# Side-chain replacements in a minibinder against a response regulator

The starting design was a 74-residue minibinder that laid two helices against a DNA-binding response regulator from Bacillaceae.

Target sequence: MGKRILVAEDEVRISHLLKMYLERETYTVELVADGELALKKALSESFDLIILDILMPGRDGFSVLEEVRKTKTTPVIMLSAKGESQDLKRGEELGANEYILKPFSPRDVVTKINALLS

Starting design: HRRRRRRRREAEEEFREFDRQILRAMERYEREIERAEEAARRAGRDGSRVRRLRREMRRYLEEAERELRRILRQ

Computed backbone of the complex, before any changes:
């Protein structure tokens, strides 16, 4: 049984590509496209890792991370847009485990996930 | 006779090249969209070029998903 990953990314085509890469590594992947659903699933379901875009409709990724960290230590990788100042520092303060800058290679994302879950 | 091991190595090489091409394409589209957004703001225009570029990027990614499926079935 592969580990379970939540991917919160509002660009559906990117999240579909990520899912295909991750399933090749035998992960089970659930996709969400907005921050409120991301939070709801992260709190109500058990995931081994969460990939979390900072900019999402509804609730932003920092707010999701802050709420998740009240009750969970699940590894979180933040997706950050290039040119956003100080997002890295804020994510570290809120308890993110890793960062990936957009645009990104899906293979690099898989490599970071494998390292966190090894 | 067939060489299944050779075909698997070729598919893996295709996968690695696919990954590099996806990254380059996403970088190019994001730069073009940023430029179009800035130009629309400066000119006070509606951003129809931005919408066209986003549609082109989505179409590219749809084709990329189909190609990735082909590569992974090998």
């Amino acid at each position: 049984m592969g580990k379970r990953i939540l991917v919160a990314e509002d660009e559906v085509r990117i999240s579909h590509l990520l899912k295909m890469y991750l399933e090749r590594e035998t992960y089970t992947v659930e996709l969400v496209a907005d921050g409120e659903l991301a939070l709801k699933k992260a709190l109500s379901e058990s995931f081994d890792l969460i990939i979390l875009d900072i900019l999402m409709p509804g609730r932003d990724g920092f707010s999701v991370l802050e709420e998740v960290r009240k009750t969970k230590t699940t590894p979180v990788i933040m997706l950050s847009a290039k040119g956003e100042s100080q997002d890295l520092k804020r994510g570290e303060e809120l308890g993110a485990n890793e960062y990936i800058l957009k645009p990104f290679s899906p293979r690099d994302v898989v490599t970071k996930i494998n390292a966190l879950l090894s | 006779h067939r060489r299944r091991r050779r075909r698997r190595r070729e598919a893996e090489e295709e996968f690695r090249e696919f990954d590099r091409q996806i990254l380059r394409a996403m970088e190019r589209y994001e730069r073009e969209i940023e430029r179009a957004e800035e130009a629309a703001r400066r000119a006070g225009r509606d951003g129809s070029r931005v919408r066209r570029l986003r549609r082109e990027m989505r179409r590219y990614l749809e084709e990329a998903e189909r190609e990735l499926r082909r590569i992974l079935r090998q």

All structures and binding effects described here were inferred by computation, not observed.

On binder helix 1, F15 and F18 rested against target Y21, and D19 hydrogen-bonded to target Y21, S105 and the R107 backbone. Binder L23, M26 and E30 lay along the target's P103–S105 loop. Helix 2 covered target R13, M20, Y21 and R24. Each variant was compared with the parent sequence, the best design up to that point.

## I22Y

Binder I22, on helix 1, only grazed target P106. For the I22Y variant, predicted affinity rose sharply, and it became the parent sequence. Y22 packed against target L17 and P106, while binder L61 gained contact with target I14. The larger ring probably filled hydrophobic space that isoleucine could not reach.

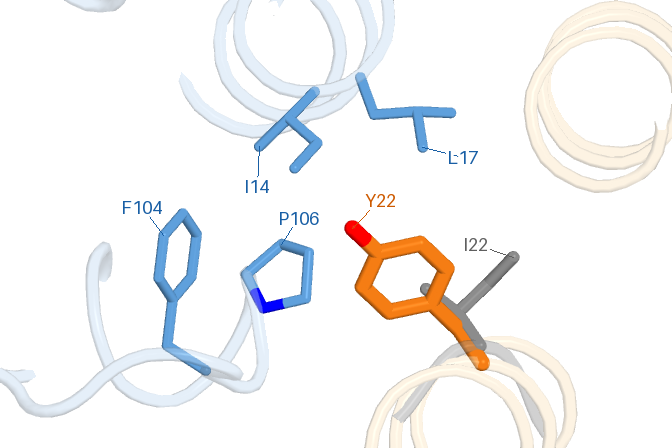
I22Y, with the old side chain in gray, the new one in orange and target I14, L17, F104 and P106 in blue. Each close-up shows one of several predicted models, with close polar atoms joined by dashes; the text goes by what most predictions agree on, which may be fewer bonds.

## E62R

Binder E62, on helix 2, formed a salt bridge with target R13. This charge reversal did not move predicted binding, and the parent was kept. R62 packed against target R13, and binder E65 took over the salt bridge, perhaps compensating for the loss.

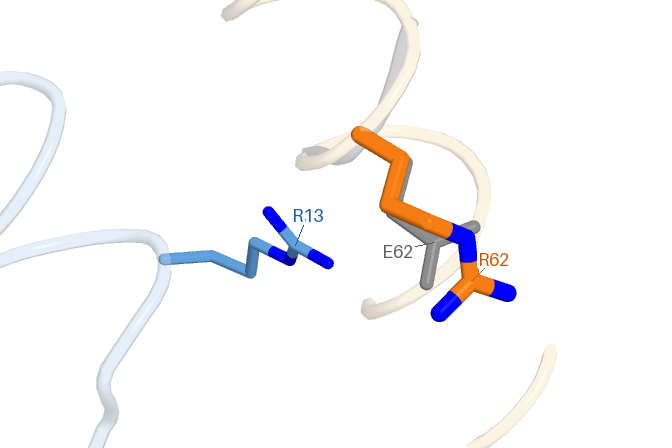
E62R beside target R13.

## A11I

Binder A11, on helix 1, had no stable contact with the target. The A11I variant's computed affinity seemed to match the parent's. Isoleucine found no steady partner either, and it was not retained.

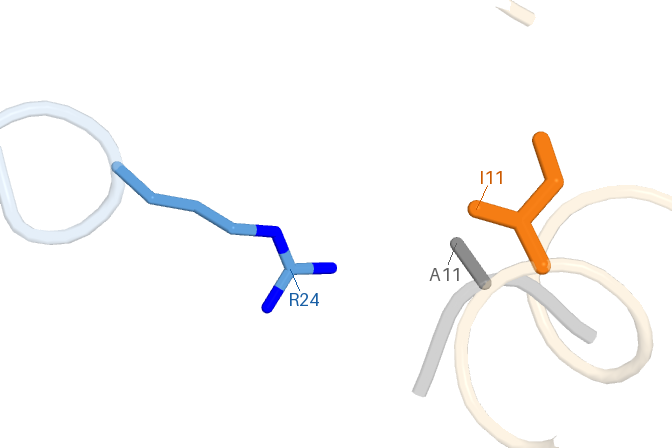
A11I with target R24.

## E62Y

Tyrosine replaced binder E62, the salt-bridge partner of target R13. The prediction flagged no real change in affinity, so the parent stood. Y62 packed on target R13, and binder E65 gained a hydrogen bond to target H16. The ion pair at position 62 appeared dispensable.

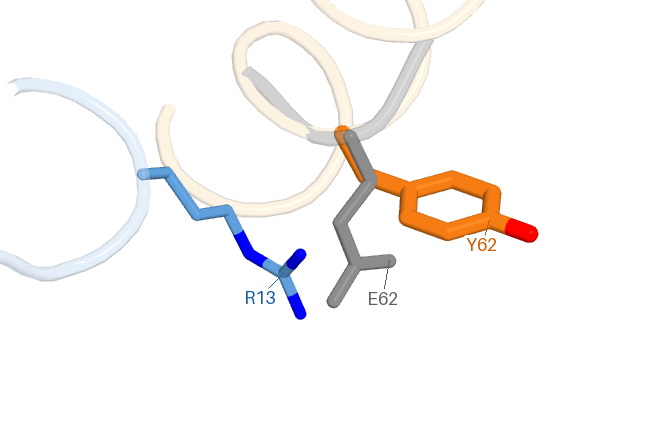
E62Y next to target R13.

## E12D, F15M and M57R

On binder helix 1, E12 paired with target R107, and F15 packed against target Y21 and R24. M57, on helix 2, made no lasting target contact. With all three replaced, predicted affinity rose, and this variant became the parent sequence.

D12 formed its salt bridge with target R24 instead, and binder R8 also came against that arginine. M15 kept the phenylalanine's partners, while R57 stayed uninvolved. The new ion pair or methionine's flexibility may have helped, but no replacement was tested alone.

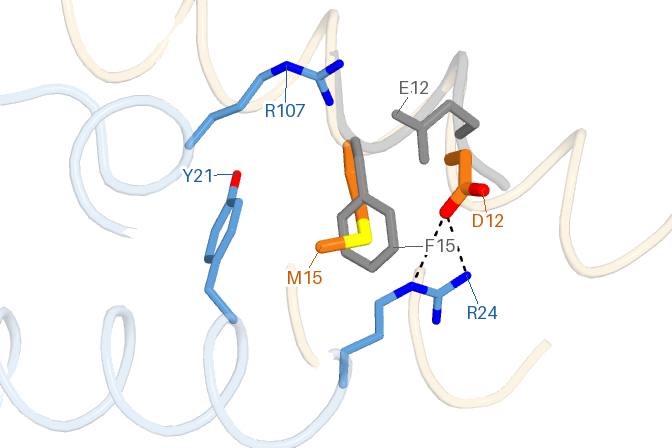
F15M and E12D with target Y21, R24 and R107.

## A11I revisited

In the new parent, binder A11 lightly brushed target R24. A11I left modelled binding essentially unchanged and was set aside. Isoleucine now packed on target R24, but this peripheral contact apparently added little.

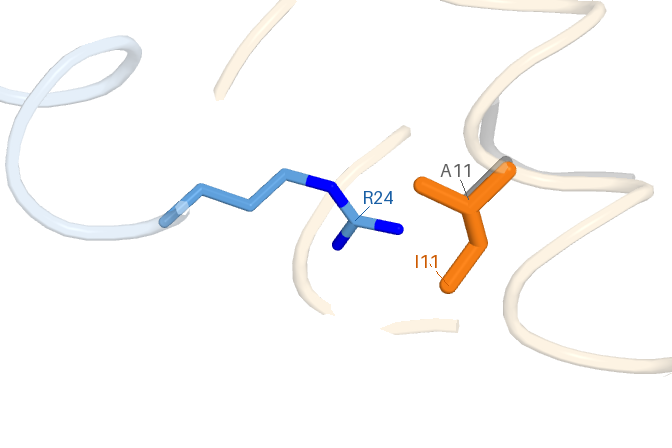
A11I alongside target R24.

## E27R

Binder E27, on helix 1, lay against target P103. The variant's expected affinity was about that of the parent, which remained in place. R27 made the same contact, plausibly because packing on proline uses the side chain's carbon atoms rather than its charge.

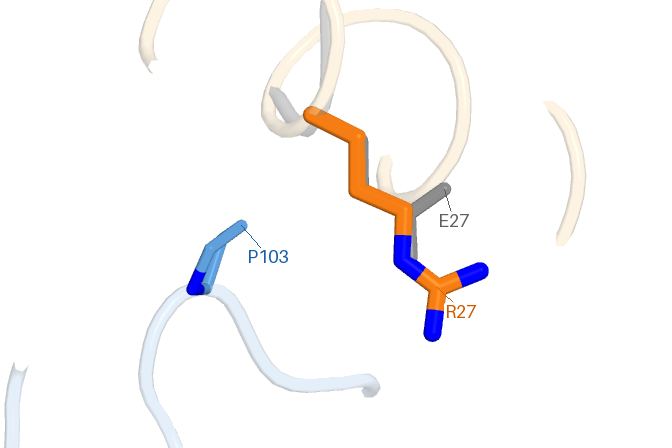
E27R near target P103.

## R8S

Binder R8, on helix 1, packed against target R24, bringing two positive charges together. R8S registered as roughly neutral for predicted affinity and was not adopted. Serine scarcely reached target R24, so relief of repulsion may have offset lost packing, or neither mattered much.

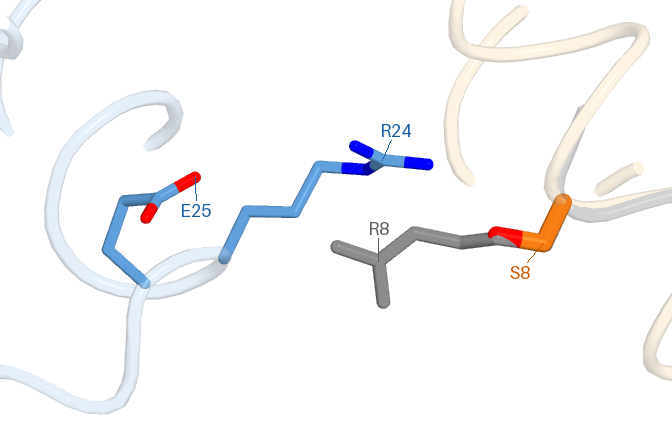
R8S with target R24 and E25.

## R8S, E27R and L72V

Binder R8 touched target R24, binder E27 touched target P103, and L72 on helix 2 packed against target M20 and R24. For the combined variant, computed affinity stayed level, and the parent was retained. All three new side chains only skimmed those partners. Binder R7, however, moved against target R24 and formed a salt bridge with target E25, possibly making up the difference.

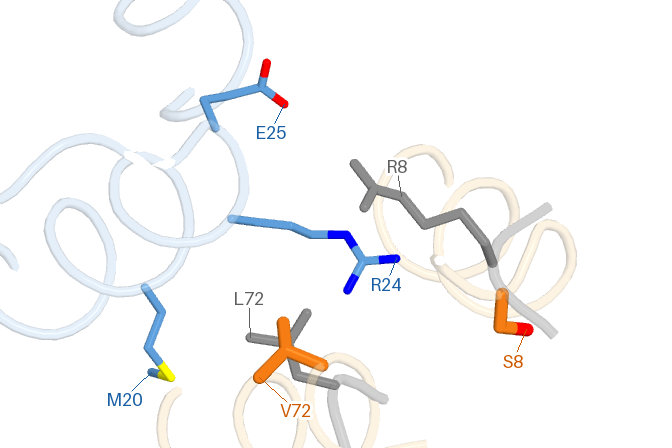
R8S and L72V with target M20, R24 and E25.

## R69V

Binder R69, on helix 2, rested on target M20. R69V made no appreciable difference to predicted binding and was not carried forward. Valine also packed on target M20, suggesting that a nonpolar surface was enough here.

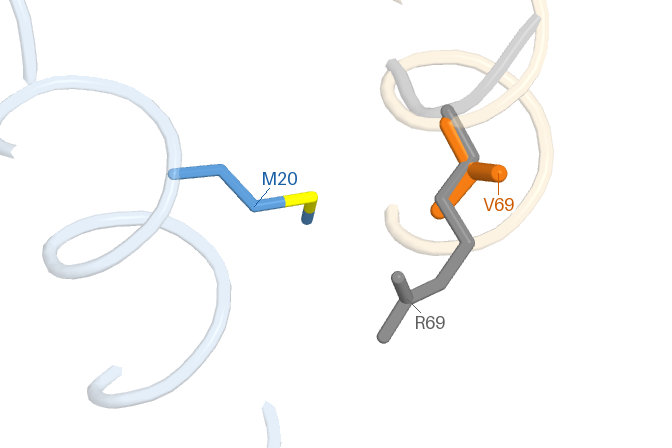
R69V beside target M20.

## R16K

Binder R16, on helix 1, packed against the like-charged target R107. Modelled affinity appeared the same with lysine, so arginine stayed. K16 preserved both the packing and the proximity of positive charges, leaving open whether removing the charge would help.

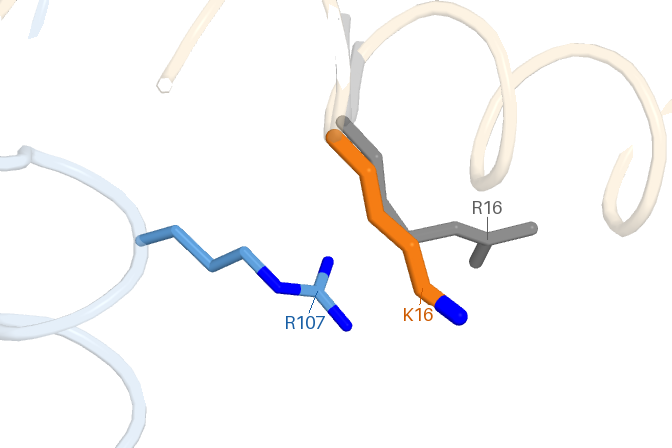
R16K next to target R107.

## L68F

Binder L68, on helix 2, sat among target L17, M20 and Y21. The prediction flagged a large affinity loss for L68F, and leucine was kept. Phenylalanine touched the same residues, but binder D19 lost its packing on target S105, and binder E65 its packing on target H16. The rigid ring probably crowded an already filled site and disturbed the fit nearby.

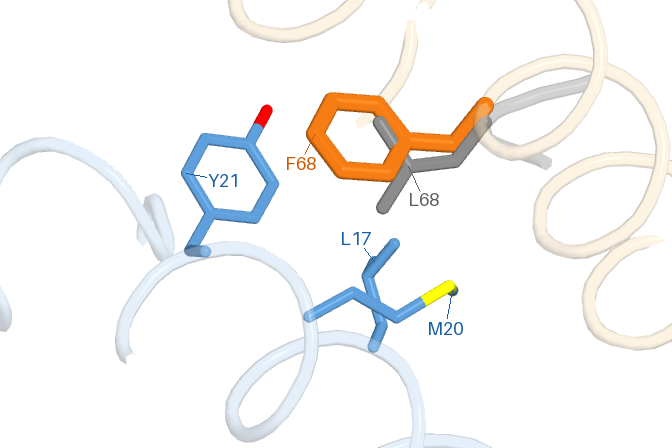
L68F among target L17, M20 and Y21.

## F18K, Y22F and R69S

Binder F18 packed on target Y21, binder Y22 on target L17 and P106, and binder R69 on target M20. For this variant, predicted affinity fell steeply, and the parent stood.

K18 made no steady target contact, S69 hardly reached target M20, and F22 kept the tyrosine's partners. Exchanging an aromatic ring for a charge beside target Y21 was a plausible cause, although the shortened residue 69 or the missing hydroxyl at 22 could have contributed.

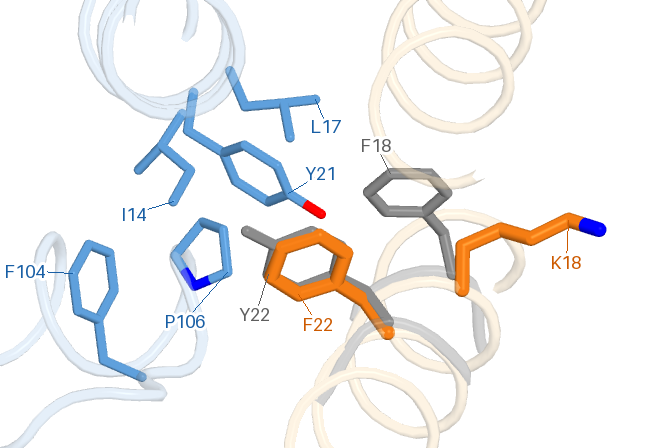
Y22F and F18K with target I14, L17, Y21, F104 and P106.

## E62Q, E65Y and L72Q

On binder helix 2, E62 paired with target R13, E65 hydrogen-bonded to target H16, and L72 packed on target M20 and R24. Together, the replacements impaired predicted binding and were dropped.

Q62 barely met target R13, and Q72 retained only target M20. Y65 packed on target H16, L17 and M20 but lacked the hydrogen bond. Since position 62 had tolerated other replacements, the changes at 65 or 72, or the joint loss of both acids, seemed likelier explanations.

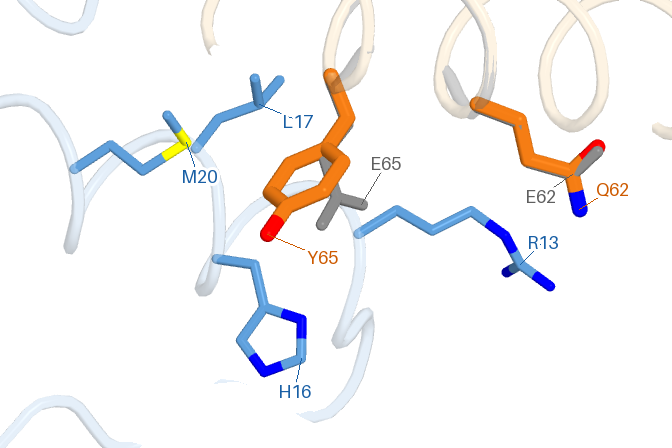
E65Y and E62Q with target R13, H16, L17 and M20.

## R58E, E62R and A64S

On binder helix 2, R58 had no steady target contact, E62 paired with target R13, and A64 grazed target L17. Expected affinity was comparable to the parent's, and the replacements were not kept.

E58 now supplied the salt bridge to target R13, R62 packed on that arginine, and S64 remained marginal. Binder R57 paired with target E11, which lost its contact with binder L61. The charged partners apparently could be rearranged without net benefit.

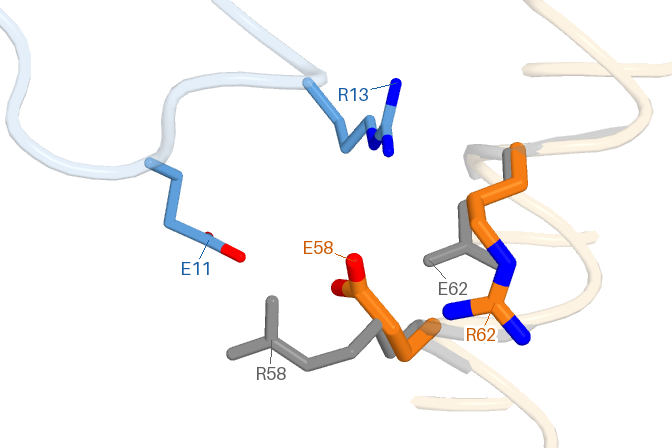
E62R and R58E with target E11 and R13.

## E27D

Binder E27 packed on target P103. Shortening it to aspartate registered as neutral for computed affinity, leaving the parent unchanged. D27 only brushed the proline, while binder L23 gained contact with it, perhaps covering the loss.

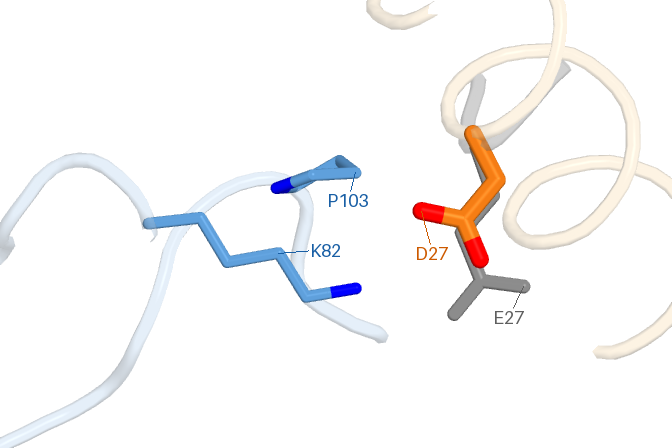
E27D with target K82 and P103.

## What the predictions favored

The best design carried E12D, F15M, I22Y and M57R. Its interface was modelled with confidence, and its predicted binding was far better than that of the starting design.

Final design: HRRRRRRRREADEEMREFDRQYLRAMERYEREIERAEEAARRAGRDGSRVRRLRRERRRYLEEAERELRRILRQ

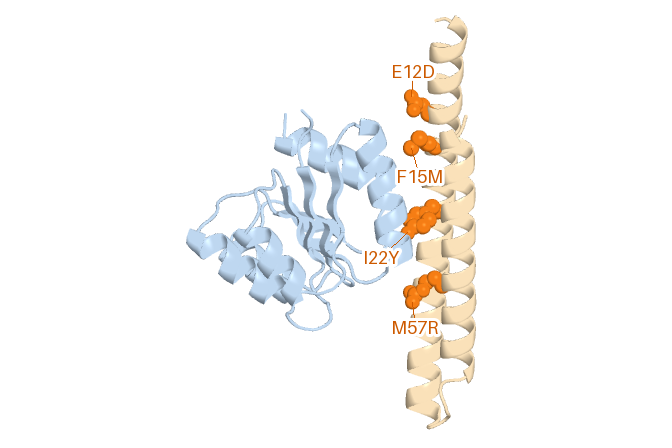
The final complex, with the target in pale blue, the binder in pale orange and side chains that differ from the start as orange spheres.

The predictions favored well-fitted hydrophobic coverage of target L17, M20, Y21 and P106. The clearest preferences were tyrosine over isoleucine at binder position 22 and leucine over phenylalanine at 68. Binder F18 and M15 covered target Y21, and nonpolar L61 and L72 flanked the patch, though their individual contributions were not isolated.

Around this core, the favored design placed acids at binder positions 12, 62 and 65, facing target R24, R13 and H16. Binder D19, never varied, hydrogen-bonded to target S105 and the R107 backbone. Binder positions 8, 11, 16, 27, 62 and 69 tolerated the single replacements tried.

The predictions argued against extra bulk at binder position 68 and, less directly, against polar replacements at 18 and 72 or giving up the hydrogen bond at 65.